Biochemist: The target is a four-helix bundle copper-binding protein from Bacteroidota, possibly just one domain of it.

Target sequence: MKNISQEMQSCIDSCYSAVTASRVCLDQHMREPDMKQCHKLCLDTIAIATACAGMCAAKSDYVGQVSSVCAQVCRDCADECAKFDSEVCRECARTCRECADKCEAMAA

Starting nanobody, numbered sequentially along the chain: QVQLQESGGGLVQAGGSLRLSCAASGNISSLYLLGWYRQAPGKEREFVAGIFSEVTFYADSVKGRFTISRDNAKNTVYLQMNSLKPEDTAVYYCAALDLETLEVYWGQGTQVTVSS

Computed backbone of the complex, before any changes:
């Protein structure tokens, strides 16, 4: 993307990867009764990471605040997904952790 | 259109506490990132605290002293300010970021004055 720094593009890409992984995890596990917290965090991740990517792309004055919240949500989501032994949950944990790292770098 | 109304500001001695409230009205069915900003005379407006879902975030200058919370039933966000210092003196603004449209709405502000 023109006029988007490499760091910012990496954050945007990681946000969309986290959104995708969270939607897959949610869909494949939404009927599991012991995964209610995981479901909640996946939904939160979808909402905040989508907004974070948009704020980064628009170079919003509020990107620092949004990326800080997104990093926290993604880290919580990754930690929760890591509790479950499935390939989908492992991938969700990995992508959310990467998203959290990129968003923390944008917030700093 | 979201309308925000702050209350709870006032004069307090250093070391004291205040609780600010921000009542939201209008179309609040969307997910929002809610927060508090402040602006001291002659300074730029700065972020204080934010909340989304169960996640809270704070500026370093207020961590451990301020607590943001919300009551979803009342569409209200709160800022509990403890161990207040003269440097906390500012107009405090409530803000709401609509996560779908990325629009930001502001309240009119409430004055907090911390005397020595």
């Amino acid at each position: 993307m023109k006029n988007i720094s490499q760091e910012m593009q990496s954050c945007i890409d990681s946000c969309y990867s986290a959104v995708t992984a969270s939607r897959v995890c949610l869909d494949q596990h939404m009927r599991e009764p012991d995964m209610k917290q995981c479901h909640k965090l996946c939904l939160d991740t979808i909402a905040i990471a989508t907004a974070c990517a948009g704020m980064c792309a628009a170079k919003s004055d509020y990107v620092g605040q949004v990326s800080s919240v997104c990093a926290q949500v993604c880290r919580d989501c990754a930690d929760e997904c890591a509790k479950f032994d499935s390939e989908v949950c492992r991938e969700c944990a990995r992508t959310c952790r990467e998203c959290a790292d990129k968003c923390e770098a944008m917030a700093a | 259109q979201v309308q925000l109304q702050e209350s709870g500001g006032g004069l307090v001695q250093a070391g004291g506490s205040l609780r600010l409230s921000c009542a939201a009205s209008g179309n609040i069915s969307s997910l929002y990132l809610l927060g508090w900003y402040r602006q001291a005379p002659g300074k730029e407006r700065e972020f204080v605290a934010g909340i989304f879902s169960e996640v809270t975030f704070y500026a370093d200058s207020v961590k451990g002293r301020f607590t943001i919370s919300r009551d979803n039933a009342k569409n209200t966000v709160y800022l509990q300010m403890n161990s207040l210092k003269p440097e906390d003196t500012a107009v405090y603004y409530c803000a709401a970021l609509d996560l779908e449209t990325l629009e930001v709405y502001w309240g009119q502000g409430t004055q907090v004055t911390v005397s020595s």

Where is the site?

Structural biologist: On the target's helices, where a nonpolar patch including Ile48, Ala51, Met55 and Val69 lies alongside Lys40, Asp44, Tyr62 and Gln65. All structures and binding outcomes here are computed, not measured.

Biochemist: The first trial makes L33Y in the binder's CDR1 and F57S in CDR2. Leu33 touches target Val66 and Val69, and Phe57 touches Ser68 and Val69. Is affinity intact?

Structural biologist: Predicted affinity actually increases, making this the current lead. Tyr33 meets target Gln65 and Val69, Ser57 makes little contact, and binder Val55 gains Val69. Tyrosine may suit this partly polar surface, though either mutation could be responsible.

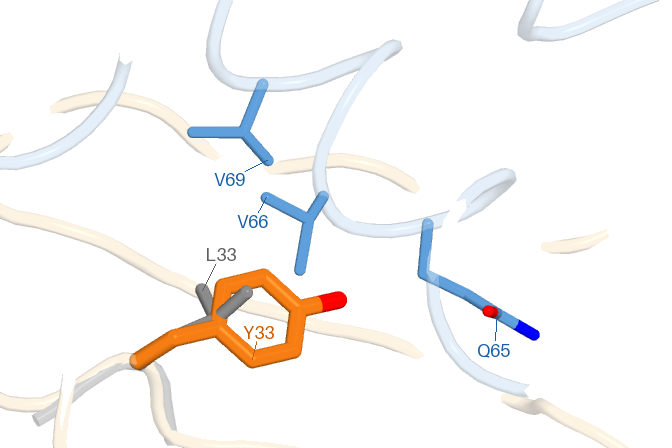
L33Y beside target Gln65, Val66 and Val69, with the old side chain gray, the new orange and target residues blue. These views use one predicted model apiece and draw its polar contacts as dashes; the description keeps to bonds found in a majority of the models.

Biochemist: Y33E and S57L replace that ring on target Gln65 and Val69, and the neighbouring serine. Do they sacrifice binding strength?

Structural biologist: Yes, predicted strength falls sharply, and no reliable pose emerges. Burying a carboxylate against valine is probably costly.

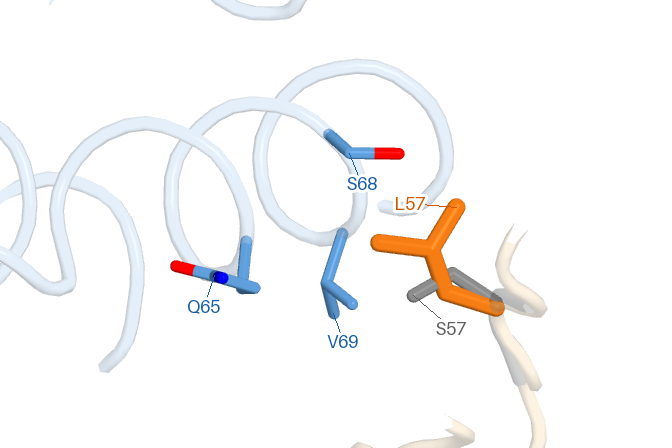
S57L overlaid on the earlier pose, near target Gln65, Ser68 and Val69.

Biochemist: Next, Y33D and S57L join F52H and S53R in CDR2. Phe52 spans target Asp44, Ile48, Val69 and Val73, while Ser53 hydrogen-bonds to Lys40 and Asp44. How would you characterise the effect?

Structural biologist: Very unfavourable: modelled binding suffers and the placement is uncertain. Making two aromatic positions more polar plausibly weakens the hydrophobic core.

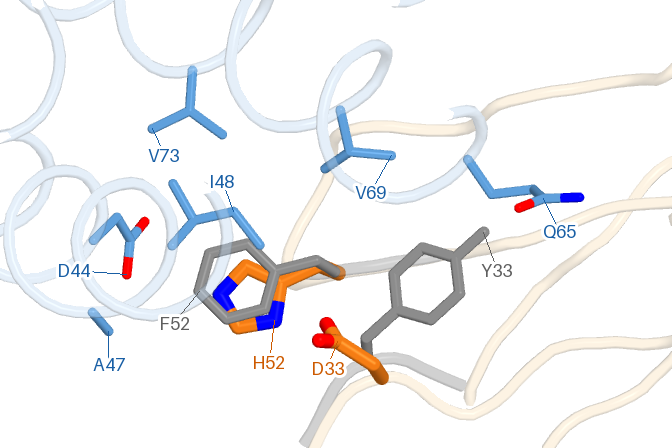
F52H and Y33D overlaid on the earlier pose, around target Ile48, Gln65 and Val69.

Biochemist: F52N, E54L, S57A and L99F alter that phenylalanine, Glu54 grazing target Lys40, Ser57, and CDR3's Leu99 on Ala47, Ile48 and Ala51. True or false: binding changes very little.

Structural biologist: False; predicted binding deteriorates badly, without a dependable pose. Asparagine probably cannot replace the ring's broad nonpolar surface.

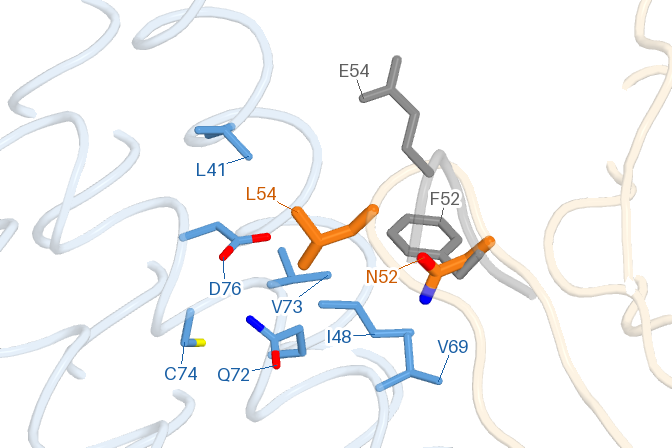
F52N and E54L overlaid on the earlier pose, near target Ile48, Val69 and Val73.

Biochemist: Now take L34M, S53R, S57N and E103S. Leu34 and Glu103 lack steady contacts, Ser53 bonds to target Lys40 and Asp44, and Ser57 skims Ser68 and Val69. How does this stack up against the current lead?

Structural biologist: Ahead in predicted binding, so all four carry forward. Arg53 forms a salt bridge with target Asp44, while Asn57 hydrogen-bonds to Gln65's backbone and rests on Val69. Met34 and Ser103 make no steady contact, and Leu99 loses Ala47. The new polar pairings are likely contributors, though neither is isolated.

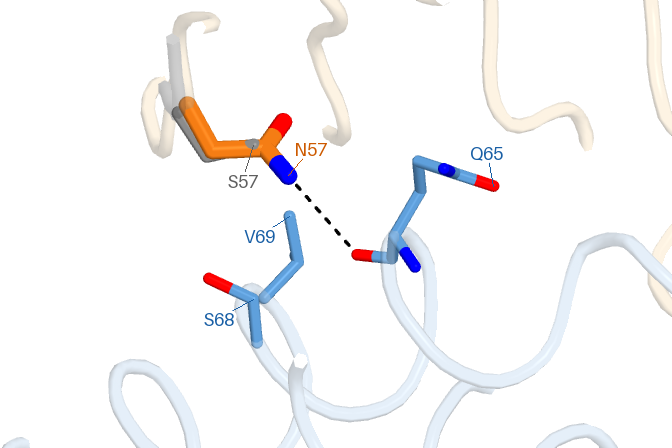
S57N beside target Gln65, Ser68 and Val69.

Biochemist: Y33L, R53S, E54K and N57F replace the tyrosine, both those polar residues, and Glu54, now salt-bridged to target Lys40. Is that affinity-enhancing or affinity-reducing?

Structural biologist: Expected to be strongly reducing. Lys54 sits near target Lys40, presumably repelling it. Ser53 offers Asp44 only a hydrogen bond, and both Leu33 and Phe57 lose Gln65.

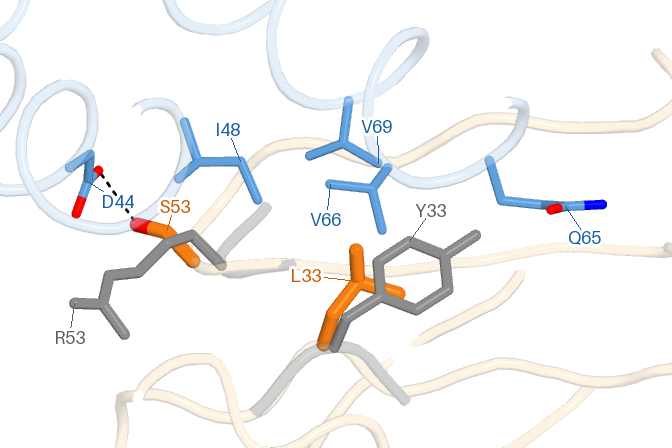
Y33L and R53S near target Asp44, Gln65, Val66 and Val69.

Biochemist: E54I and L99I change the partner of target Lys40 and the leucine on Ile48 and Ala51. Does affinity hold?

Structural biologist: No, predicted affinity drops steeply. Ile54 has no steady contact, whereas Ile99 keeps both partners and adds Ala47. That points to the lost salt bridge, although isoleucine's different branching could also matter.

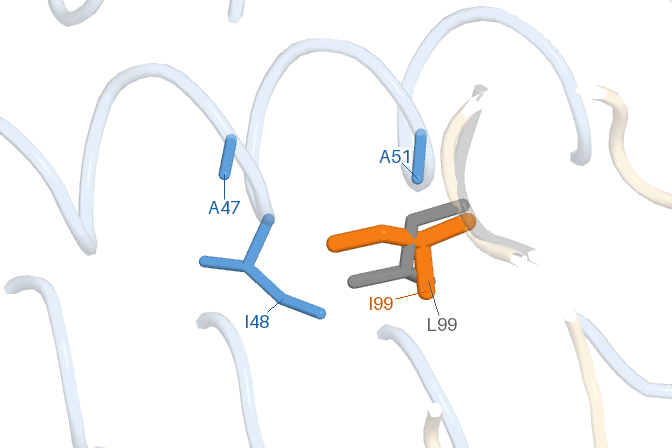
L99I against target Ala47, Ile48 and Ala51.

Biochemist: Consider L31I, Y33I, L99D and L102R. Leu31 brushes target Ala47, Tyr33 meets Gln65 and Val69, Leu99 covers Ile48 and Ala51, and Leu102 covers Ala51, Gly54 and Met55. Is strength sacrificed?

Structural biologist: Yes, heavily in the prediction, with no trustworthy pose. The nonpolar patch facing CDR3 probably cannot compensate for burying two charges.

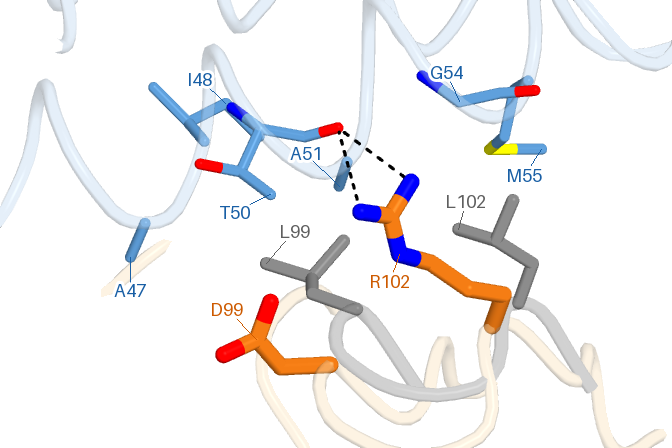
L102R and L99D near target Ile48, Ala51, Gly54 and Met55.

Biochemist: L31V shortens the residue brushing target Ala47, and E100G removes a CDR3 side chain with no steady partner. What is the effect?

Structural biologist: Favourable: predicted binding improves, and this becomes the current lead. Neither new residue steadily touches the target, so the contacts leave the gain unexplained.

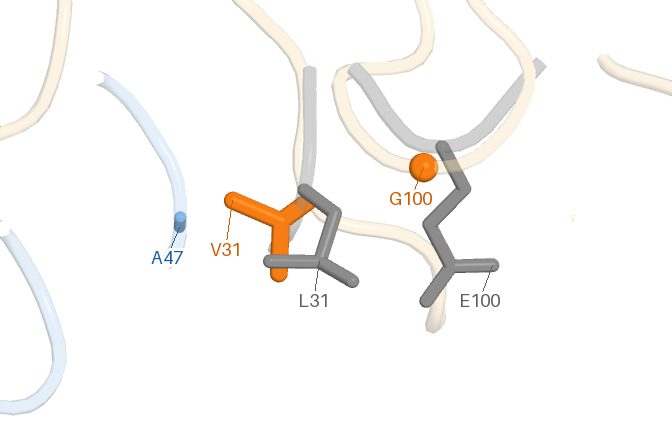
L31V and E100G, shown with target Ala47.

Biochemist: Y33S and R53T replace the ring now covering target Gln65, Val66 and Val69, and the arginine paired with Asp44. True or false: binding barely changes.

Structural biologist: False; computed binding is far weaker and the pose unresolved. These short side chains probably provide neither the packing nor the charge pairing.

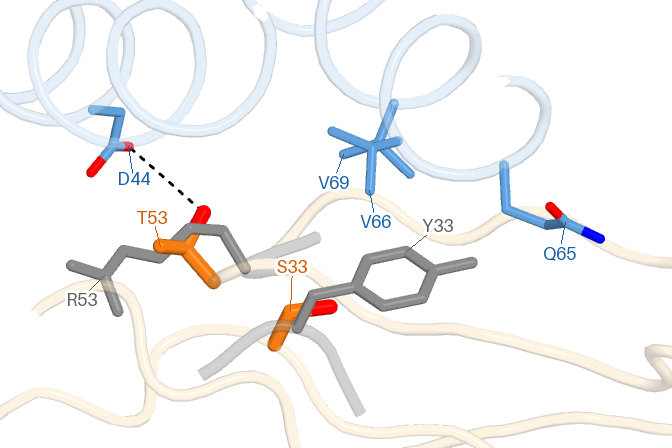
Y33S and R53T with target Asp44, Gln65, Val66 and Val69.

Biochemist: Y33D, E54N, V55N and L102P alter that ring, the bridge to target Lys40, Val55 on Val69, Gln72 and Val73, and the leucine on Met55. Where does this variant stand?

Structural biologist: Far behind in predicted binding, with no convincing placement. Several parts of the interface change together, so the cause is unclear.

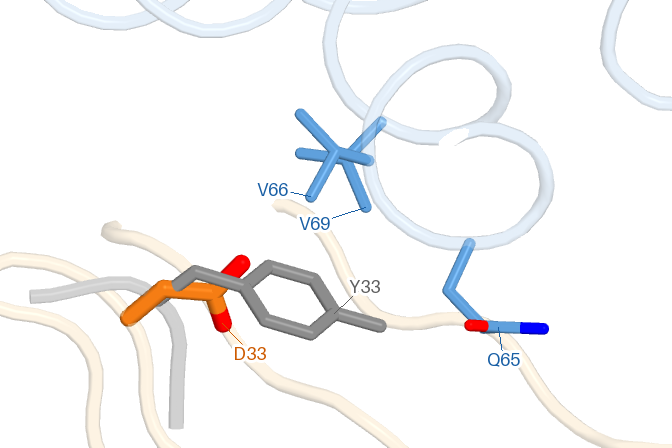
Y33D overlaid on the earlier pose, beside target Gln65, Val66 and Val69.

Biochemist: Y33L and L99I put aliphatic replacements at the tyrosine on target Gln65, Val66 and Val69 and the leucine on Ala47, Ile48 and Ala51. Enhancing or reducing?

Structural biologist: Expected to reduce affinity greatly. Leu33 loses target Val66, Ile99 keeps only Ala47, and binder Phe52 loses Val69 and Val73. Despite a new hydrogen bond from Asn57 to target Ser68, the core seems to fit less well.

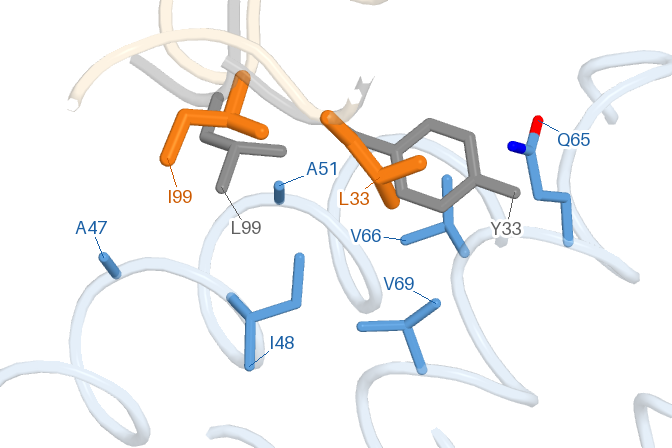
Y33L and L99I near target Ala47, Ile48, Val66 and Val69.

Biochemist: Y33V, R53S, N57F and S103G change the tyrosine, the bridge to target Asp44, the bond to Gln65's backbone, and a noncontacting serine. Is affinity preserved?

Structural biologist: No, modelled affinity drops sharply. Val33 only grazes target Ile48, and Phe57 only Ser68. Ser53 hydrogen-bonds to Lys40 and Asp44, but binder Tyr37 loses its bond to Gln65. Weaker anchoring around Gln65 may contribute.

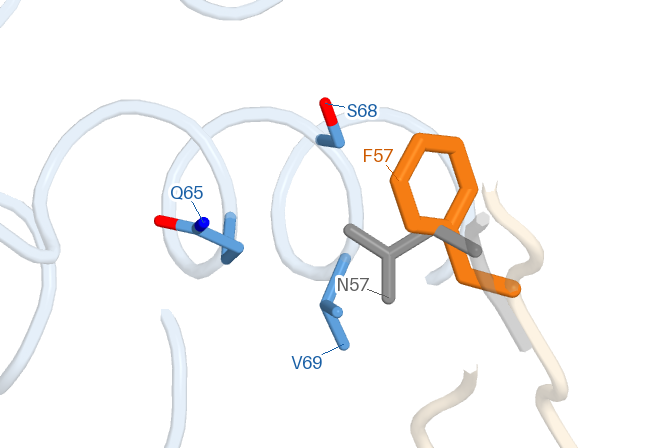
N57F beside target Gln65, Ser68 and Val69.

Biochemist: Y33L comes with G100Q, T101S and V104A. Besides the tyrosine, only Val104 makes steady contact, with target Tyr62. Does this cost strength?

Structural biologist: Yes, a great deal of predicted strength. Ala104 still touches target Tyr62, but Leu33 misses Gln65, and Asn57 trades its backbone bond for one to Ser68. Tyr33 may help keep this region aligned.

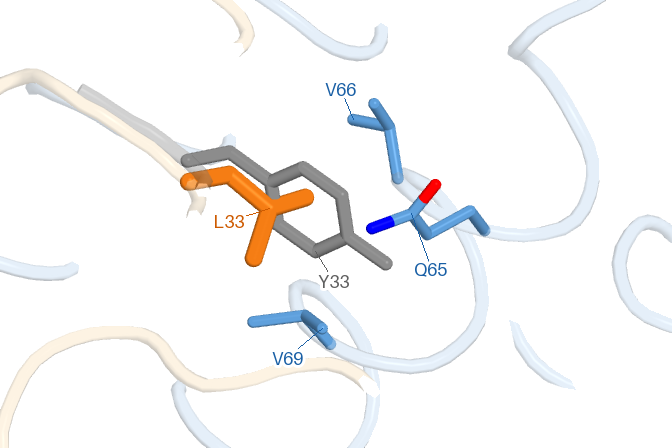
Y33L beside target Gln65, Val66 and Val69.

Biochemist: F52R and L97F replace the ring spanning target Ile48, Val69 and Val73, and CDR3's leucine on Met55 and Tyr62. How does binding respond?

Structural biologist: Very unfavourably in the prediction, leaving the pose in doubt. Arginine likely brings charge into a nonpolar cluster, and Phe97 may crowd its neighbours.

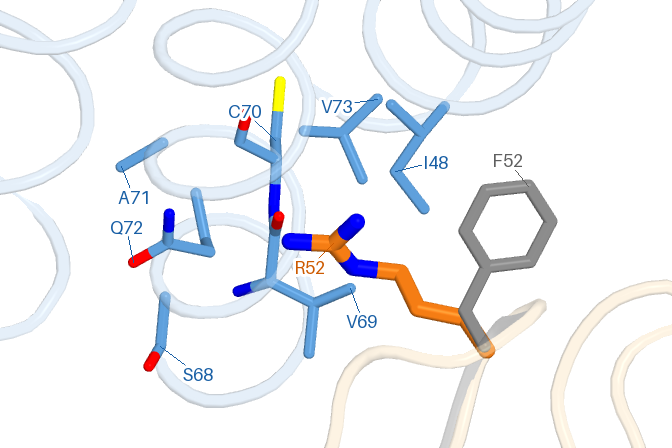
F52R overlaid on the earlier pose, near target Ile48, Val69 and Val73.

Biochemist: E54D shortens the acid paired with target Lys40, and L102P replaces the leucine on Ala51, Gly54 and Met55. True or false: little changes.

Structural biologist: False; predicted binding deteriorates greatly. Asp54 scarcely reaches target Lys40, and Pro102 has no steady contact. Reach apparently matters as well as charge, although proline could also distort CDR3.

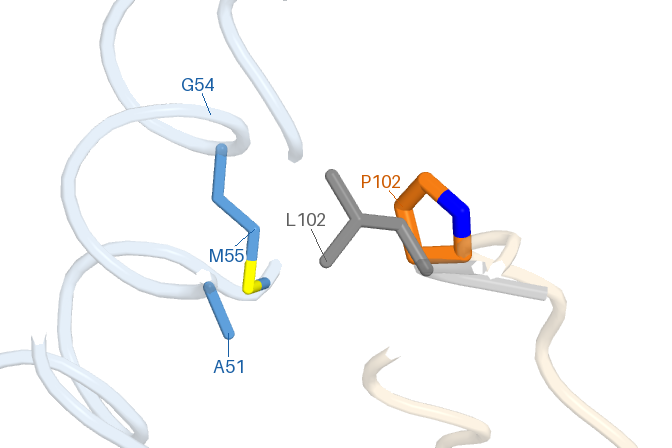
L102P near target Ala51, Gly54 and Met55.

Biochemist: E54P, V55S, N57D and L99P change residues touching target Lys40, Val73, Gln65 and Ile48, respectively. How do they compare with the current lead?

Structural biologist: Far behind in computed binding, without a credible pose. Prolines may strain both loops, and aspartate lacks asparagine's hydrogen-bond donor.

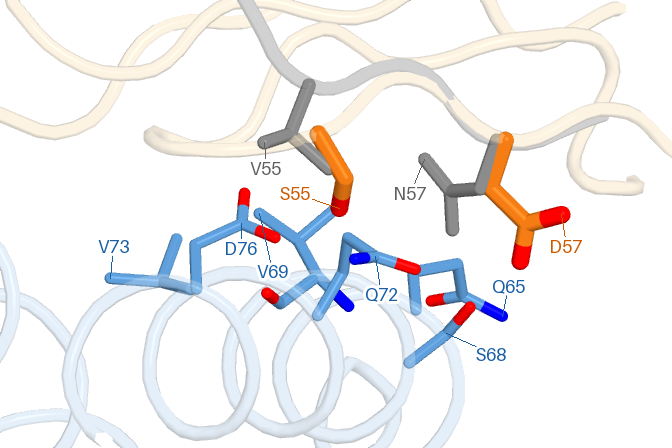
N57D and V55S overlaid on the earlier pose, near target Gln65, Val69 and Val73.

Biochemist: Which design is best overall?

Structural biologist: The one from trial nine, carrying L31V, L33Y, L34M, S53R, F57N, E100G and E103S. Its predicted binding is far better than the start's, with a confidently modelled interface.

Final sequence: QVQLQESGGGLVQAGGSLRLSCAASGNISSVYYMGWYRQAPGKEREFVAGIFREVTNYADSVKGRFTISRDNAKNTVYLQMNSLKPEDTAVYYCAALDLGTLSVYWGQGTQVTVSS

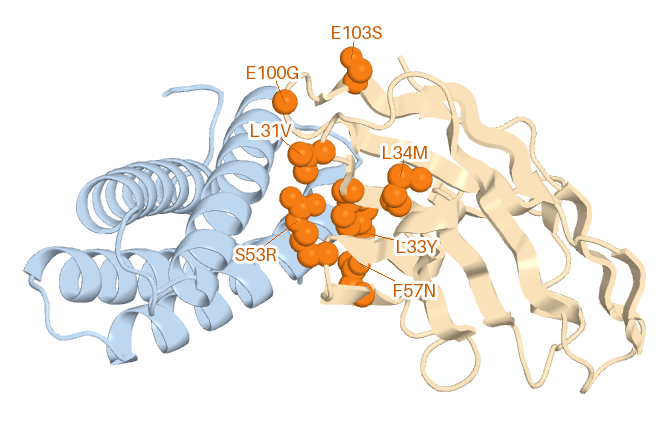
The final complex, target pale blue and binder pale orange, with side chains differing from the start as orange spheres.

Biochemist: What does this target want from a binder?

Structural biologist: The predictions favour a hydrophobic core with polar edges, though mutations always come in groups, so individual roles are inferred. Aromatic Tyr33 and Phe52, with Val55, cover the target around Val69. Leucines 97, 99 and 102 cover the patch around Ala51 and Met55, while Val104 and framework Tyr37, Phe47 and Trp106 meet target Tyr62 or Gln65.

At the edges, they favour positive Arg53 opposite target Asp44, long, negative Glu54 opposite Lys40, and Asn57 bonding to Gln65's backbone. They disfavour charges in the core, smaller residues at binder positions 33 and 52, prolines at contacting loop positions, and even conservative swaps that lose reach or fit.